A binder for this site must cover exposed nonpolar side chains on a helix, satisfy the charges around them, and meet the backbone of a neighbouring strand. The target is a polymerase nucleotidyl transferase domain-containing protein from Phaeodactylibacter, and the binder is a 68-residue minibinder. Every structure and binding effect here is computed rather than measured.

Target sequence: MEHSIFETNRTALQSICEKYRVSKLFAFGSVTTARFDYDKSDLDLMVELEHMPPIQKGEYLMAIWNELEQLFGRKVDLLTDQPIQNPYFRSEVFSTRQLIFDGQRKEVSC

Starting binder: MKKKLKKVEKTIVFEEDDYYVYGYRHTYEDGSKIYILIVEQIKNDKNKPIPFIVYNEKGEILAEFYVN

The predicted pose of the binder on its target:
Amino acid sequence: MEHSIFETNRTALQSICEKYRVSKLFAFGSVTTARFDYDKSDLDLMVELEHMPPIQKGEYLMAIWNELEQLFGRKVDLLTDQPIQNPYFRSEVFSTRQLIFDGQRKEVSC
Amino acid sequence: MKKKLKKVEKTIVFEEDDYYVYGYRHTYEDGSKIYILIVEQIKNDKNKPIPFIVYNEKGEILAEFYVN
């Protein structure tokens, strides 16, 4: 179990996700491993939004990106739910990702 | 006021409703940022220009322009 940059920031993270209509937020990469450096590591996240017009979705994704970096005080690499072209990276991401917010339950998971 | 560009980051890539949408963030030496949203039509038989919409950190539109 990853200790919990996400749990430490639960209320603010939930507020951001609800504001921008996030349906699911996942963590992947180093934050899911023992190699995560809580002082310095970038945070790899993947986000799914509720359906909305494309321009609004783009605006929300940029706002989420900005607000998550402010919240966690570090660089966030933010992926969308679109197909990942590299099949090895795609397989790694989907096999290791961990759900950290579920909009159906309005709940941060750690 | 002259701002020096420090870095450019691309993220926010998705395909939806026949649009390919992506964004850039420009960070300047003074720490300020702008966001550029690009909305391309994937199957556009109308040959319409591609909008570029530029936002500040508050989400306010600074510029909108179109590229063929």

Labels such as W65 belong to the target unless marked as the binder's, while numbered positions always belong to the binder. At the start, the binder's sheet lies over L61, M62 and W65, and its first strand makes backbone hydrogen bonds to T80 and Q82. Each variant is built from the running best and compared with it.

## Variant 1

The swaps are E to F at position 16, Y to F at 35 and L to F at 37. The predicted effect on affinity is strongly detrimental. No reliable complex emerges, so explanations are tentative. Phenylalanine cannot reproduce position 16's salt bridge with K57 or position 35's hydrogen bond to N66, and at 37 it may crowd G58.

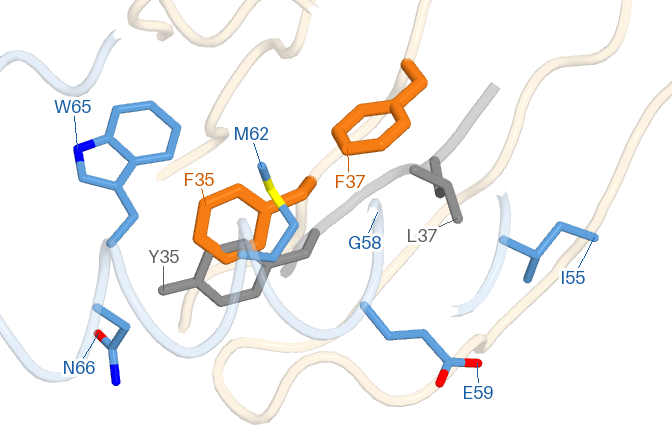
Y to F at 35 and L to F at 37 near target G58, M62 and N66, with old side chains gray, new ones orange and target residues blue. Only one of the repeated predictions is pictured each time, with dashes for its possible hydrogen bonds; the text counts only contacts that most of the models share.

## Variant 2

Swapping I to F at position 12, F to H at 14 and R to V at 25 is predicted to reduce binding greatly. The placement becomes uncertain. The original ring at 14 lies against P54, K57, G58, L61, T80 and Q82, a largely nonpolar contact that histidine may fill poorly. Valine also cannot keep arginine's salt bridge with E69.

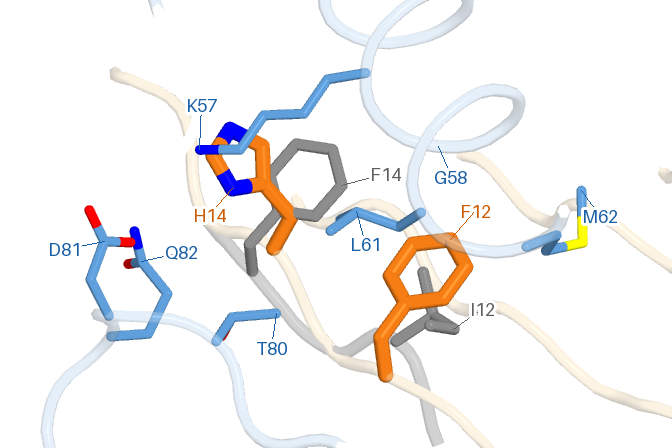
F to H at 14 and I to F at 12, laid onto the earlier design's pose, near target K57, L61 and T80.

## Variant 3

With F to A at position 14 and Y to K at 35, the binder is expected to bind far less tightly. The model finds no convincing arrangement. Two rings leave together, one beside L61 and one over M62 and W65, and their effects cannot be separated.

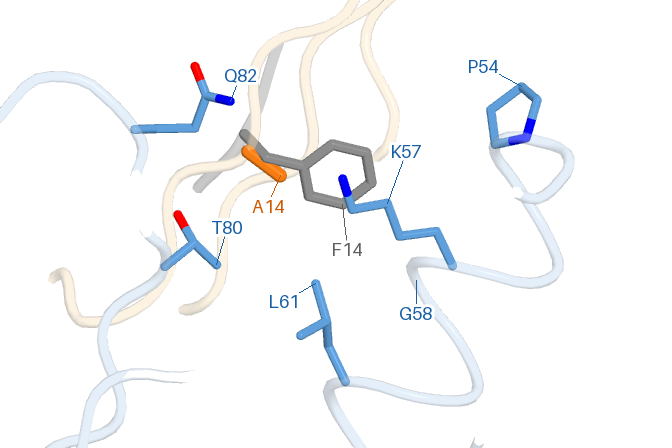
F to A at 14 near target P54, K57, L61 and Q82.

## Variant 4

This variant combines V to L at position 13, F to A at 14 and I to T at 36. The computed effect is very unfavorable, with no dependable pose. Position 36 only grazed M62, so one plausible reading is that leucine at 13 cannot make up for the missing ring.

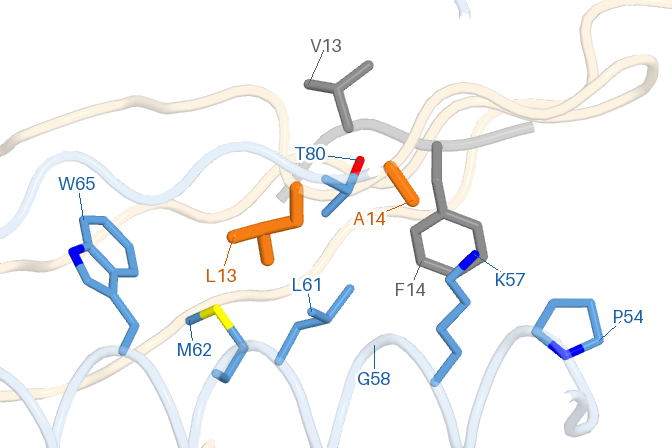
F to A at 14 and V to L at 13 near target L61, W65 and T80.

## Variant 5

What V to L at position 13 and F to L at 14 do to predicted binding is reduce it. Position 13 keeps its backbone bond to T80. Leucine at 14 reaches K57 and Q82 but misses P54, G58, L61 and T80, suggesting that being nonpolar is not enough without the right shape.

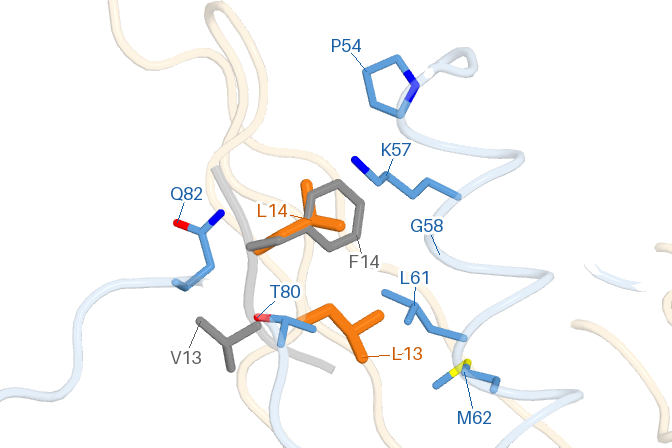
F to L at 14 and V to L at 13 near target K57, L61 and Q82.

## Variant 6

With F to I at position 14, D to Y at 17 and V to M at 21, binding is expected to be much weaker. There is no trustworthy pose to inspect. Branched isoleucine may cover less than the flat ring did, and the larger side chains may crowd P54.

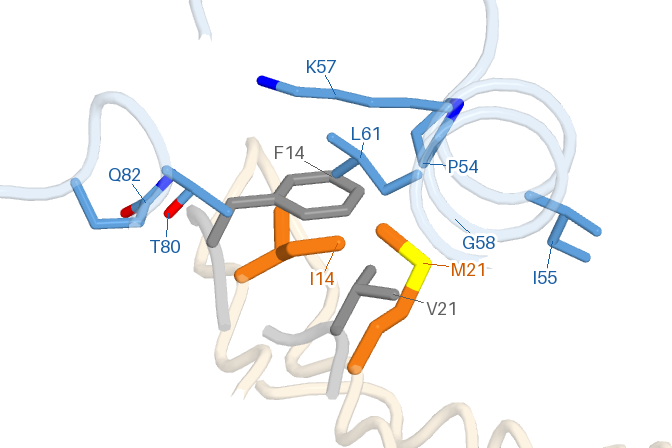
F to I at 14 and V to M at 21 near target P54, K57 and L61.

## Variant 7

The swaps are Y to K at position 35, P to K at 51 and A to E at 63. The predicted effect on affinity is strongly beneficial. Lysine at 35 gives up tyrosine's contacts with M62 and N66, but still rests on W65 and gains a salt bridge with E69. Lysine at 51, where proline made no lasting contact, pairs with E59, while position 63 stays clear of the target.

Matching the helix's acidic residues is a likely explanation, though no single swap can claim the gain. All three are carried forward in the new running best.

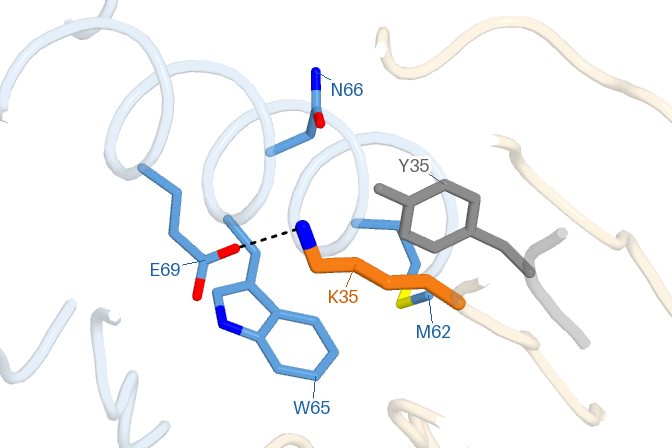
Y to K at 35 near target M62, W65, N66 and E69.

## Variant 8

Swapping F to L at position 14, K to Y at 35 and E to A at 63 is predicted to reduce binding sharply. Leucine again touches only K57 and Q82. Tyrosine recovers its hydrogen bond to N66 but forfeits the E69 salt bridge, so both packing and charge pairing probably suffer.

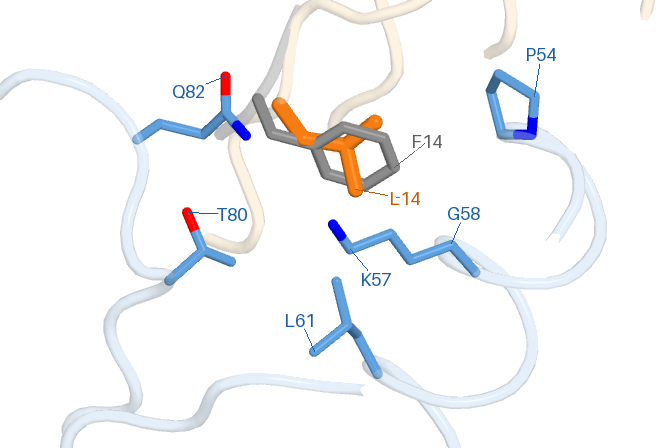
F to L at 14 near target K57, L61 and Q82.

## Variant 9

With L to I at position 37 and I to F at 50, the binder is expected to bind far less tightly. Isoleucine keeps G58 and M62 but loses E59, and position 50 loses its faint touch on I55. The ring at 14 also leaves P54 and G58, hinting that the sheet sits differently on the helix.

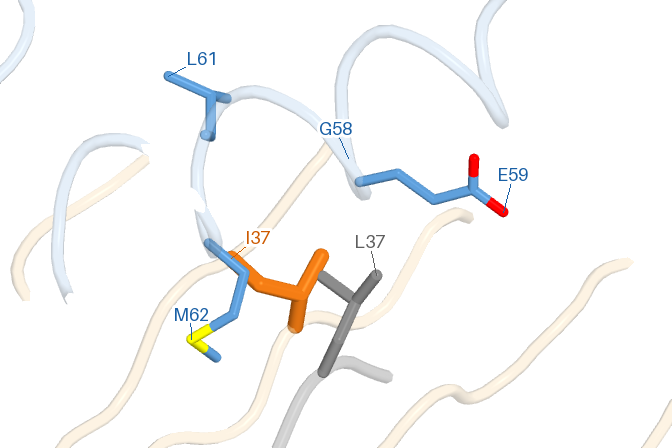
L to I at 37 near target G58, E59 and M62.

## Variant 10

Here the swaps are E to Y at position 9 and K to L at 35. The modelled effect on affinity is detrimental. Tyrosine escapes the like charge of D77 but hardly reaches K75, glutamate's former partner. Leucine covers M62, W65 and N66 yet cannot pair with E69. The added packing apparently does not repay the lost salt bridges.

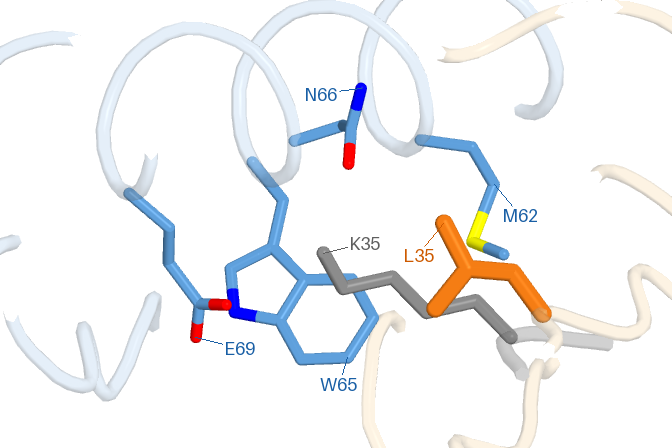
K to L at 35 near target M62, W65 and E69.

## Variant 11

What E to D at position 9 and K to R at 35 do to predicted binding is essentially nothing. Aspartate still pairs with K75, and arginine still pairs with E69 while adding contacts with M62 and N66. Charge seems to matter more here than exact length. The running best stands.

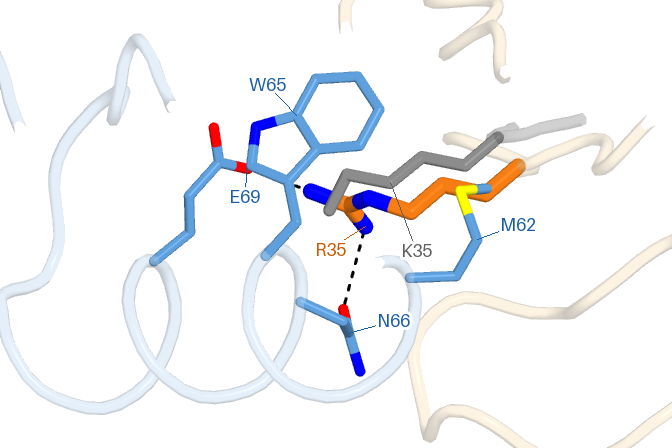
K to R at 35 near target W65, N66 and E69.

## Variant 12

With T to Y at position 11 and I to W at 12, weaker binding is expected. Tyrosine trades L78 for a hydrogen bond to K75, and tryptophan extends to G58, L78 and T80. Meanwhile position 37 loses M62 and position 16 loses P54, so the extra bulk may be displacing other parts of the sheet.

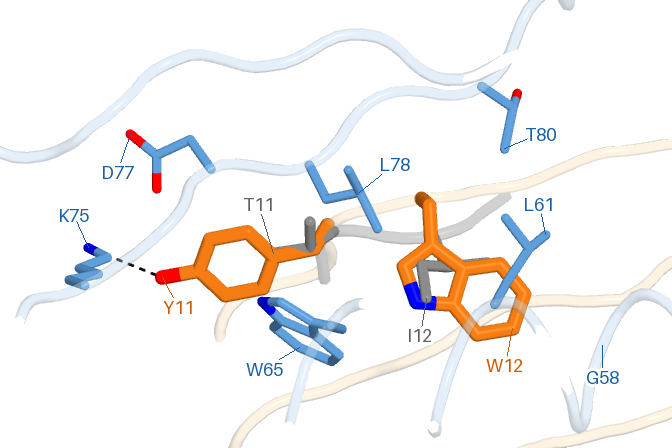
I to W at 12 and T to Y at 11 near target L61, W65, K75 and L78.

## Variant 13

The swaps are R to M at position 25 and I to F at 53. Their computed effect on affinity is unfavorable. Methionine stays on W65 but cannot form arginine's salt bridge with E69. That loss probably outweighs both the relief from the like charge of K75 and the new contact between position 53 and I55.

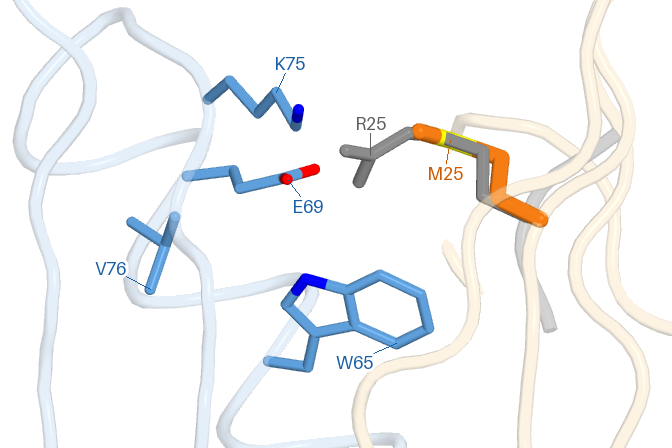
R to M at 25 near target W65, E69 and K75.

## Variant 14

Swapping E to W at position 15, L to E at 37 and Y to M at 55 is predicted to reduce binding greatly. No credible pose remains. One suspect is glutamate at 37, which puts a negative charge where leucine lay against G58, M62 and the acidic E59.

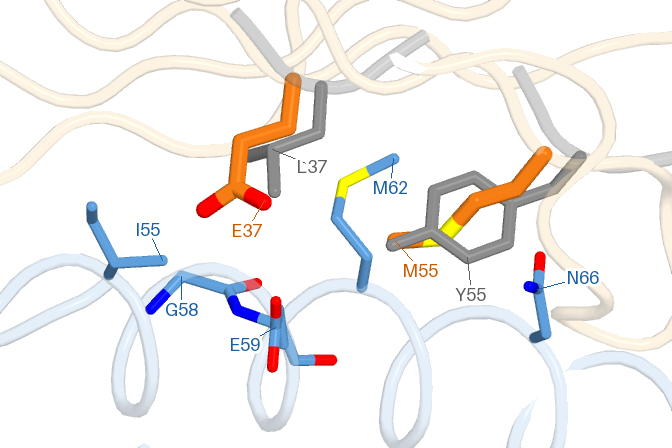
L to E at 37 and Y to M at 55 near target G58, E59 and M62.

## Variant 15

With F to H at position 14, E to F at 16 and G to Y at 59, the binder is expected to bind less tightly. Histidine hydrogen-bonds to T80 and D81 but leaves the helix, while tyrosine trades a backbone bond to N66 for contacts with M62, A63 and N66. Salt bridges from position 16 to K57 and position 51 to E59 disappear, and the new contacts seemingly fall short of replacing them.

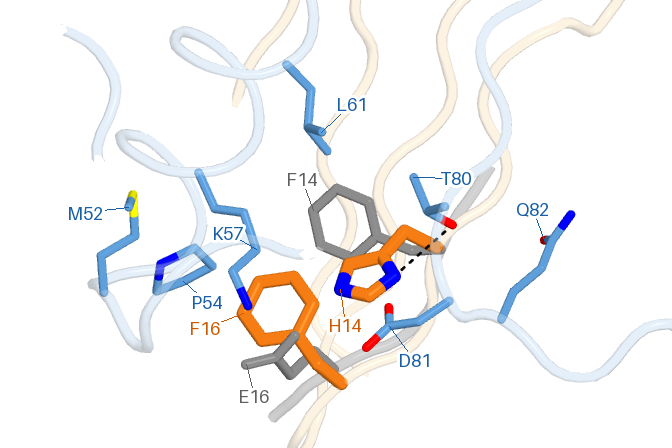
F to H at 14 and E to F at 16 near target K57, T80 and D81.

## Variant 16

This variant pairs F to A at position 14 with G to A at 23. The predicted effect on affinity is strongly detrimental. Alanine at 14 only brushes P54, K57 and Q82, and no longer reaches L61. The methyl group added at 23 meets W65 but is probably too small to compensate.

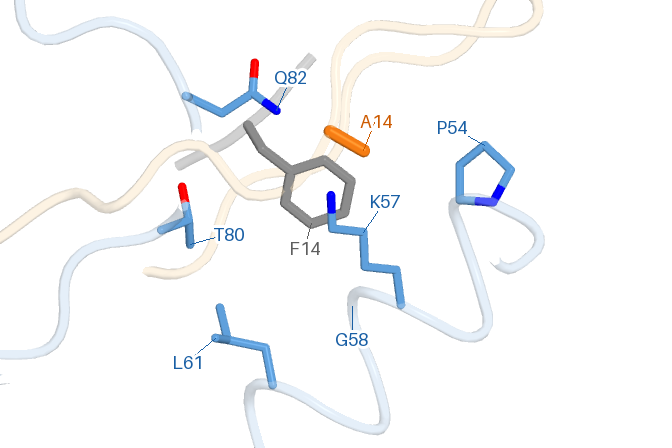
F to A at 14 near target P54, K57, L61 and Q82.

## Variant 17

What I to Y at position 12 and E to Q at 15 do to modelled binding is reduce it. Position 15 keeps its backbone bond to Q82. Tyrosine gains T80 and hydrogen bonds to the helix backbone, but loses W65. Its hydroxyl may be a poor fit in these mostly nonpolar surroundings.

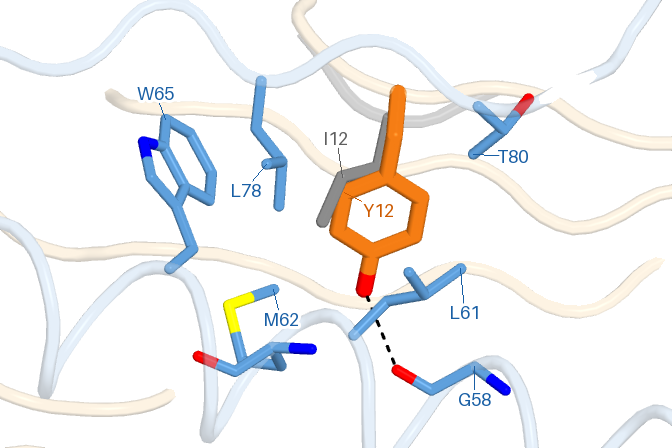
I to Y at 12 near target G58, L61, M62 and W65.

## Variant 18

With Y to M at position 24 and Y to H at 55, the binder is expected to bind about as tightly. Position 24 only skims W65 either way. Histidine keeps the contact with M62 and adds a hydrogen bond to N66, with no evident net benefit. Neither swap is kept.

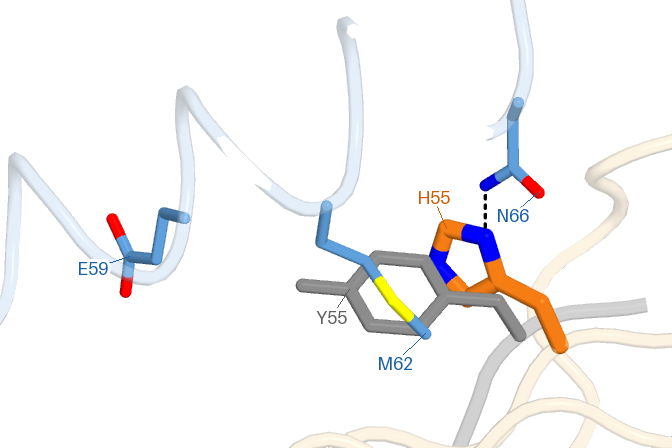
Y to H at 55 near target E59, M62 and N66.

## Variant 19

The swaps are V to F at position 13 and F to A at 14. The predicted effect on affinity is beneficial, and both are kept. Alanine makes only faint contact with K57 and Q82. The new ring at 13, however, lies against L61, W65, L78 and T80, while the backbone bond to T80 survives. Position 11 gains a hydrogen bond to the L78 backbone, and position 25 a salt bridge with D77.

Every earlier variant that removed phenylalanine from 14 fared worse, but none supplied a ring at 13. The two swaps plausibly work together, moving the aromatic anchor between the target's helix and strand.

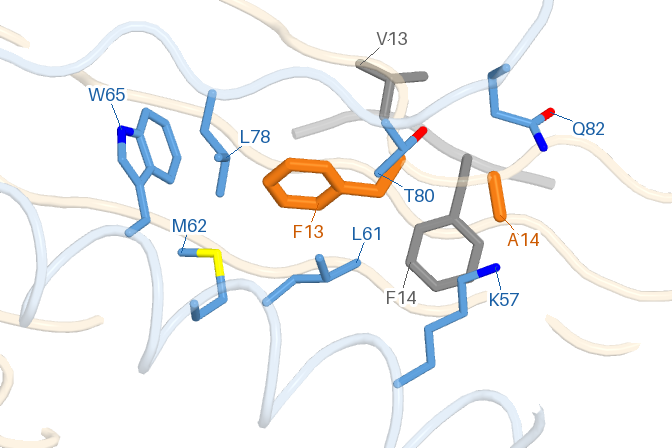
V to F at 13 and F to A at 14 near target L61, W65, L78 and T80.

## What this target wants

The best design overall is variant 19, which also carries the swaps of variant 7. It has a confidently modelled interface and is predicted to bind far better than the start.

Final binder: MKKKLKKVEKTIFAEEDDYYVYGYRHTYEDGSKIKILIVEQIKNDKNKPIKFIVYNEKGEILEEFYVN

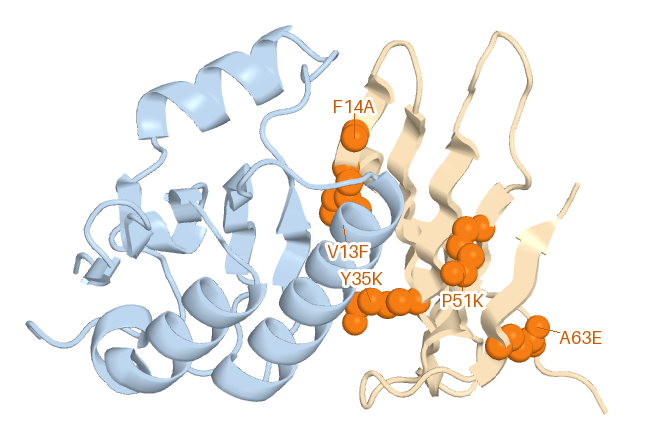
The final complex, with the target pale blue, the binder pale orange and side chains that differ from the start as orange spheres.

The predictions favor a phenylalanine on the first strand covering L61, best placed at position 13, with alanine at 14, where it also reaches W65 and L78. Backbone bonds from positions 13 and 15 to T80 and Q82 hold that strand alongside the target.

Around this core, they favor complementary charges: arginine at 25 and lysine or arginine at 35, lying over W65 and reaching E69, with an acid at 9 facing K75. Leucine at 37 and tyrosine or histidine at 55 cover M62. Lysine at 51 and glutamate at 63 arrived with a large predicted gain, but neither makes a steady contact in the final complex.

The predictions argue against removing the anchoring ring without a replacement, trading salt bridges for nonpolar bulk, placing large aromatics at 12, or disturbing leucine at 37. Because these swaps came in combinations, the preferences are inferences from the pattern across variants.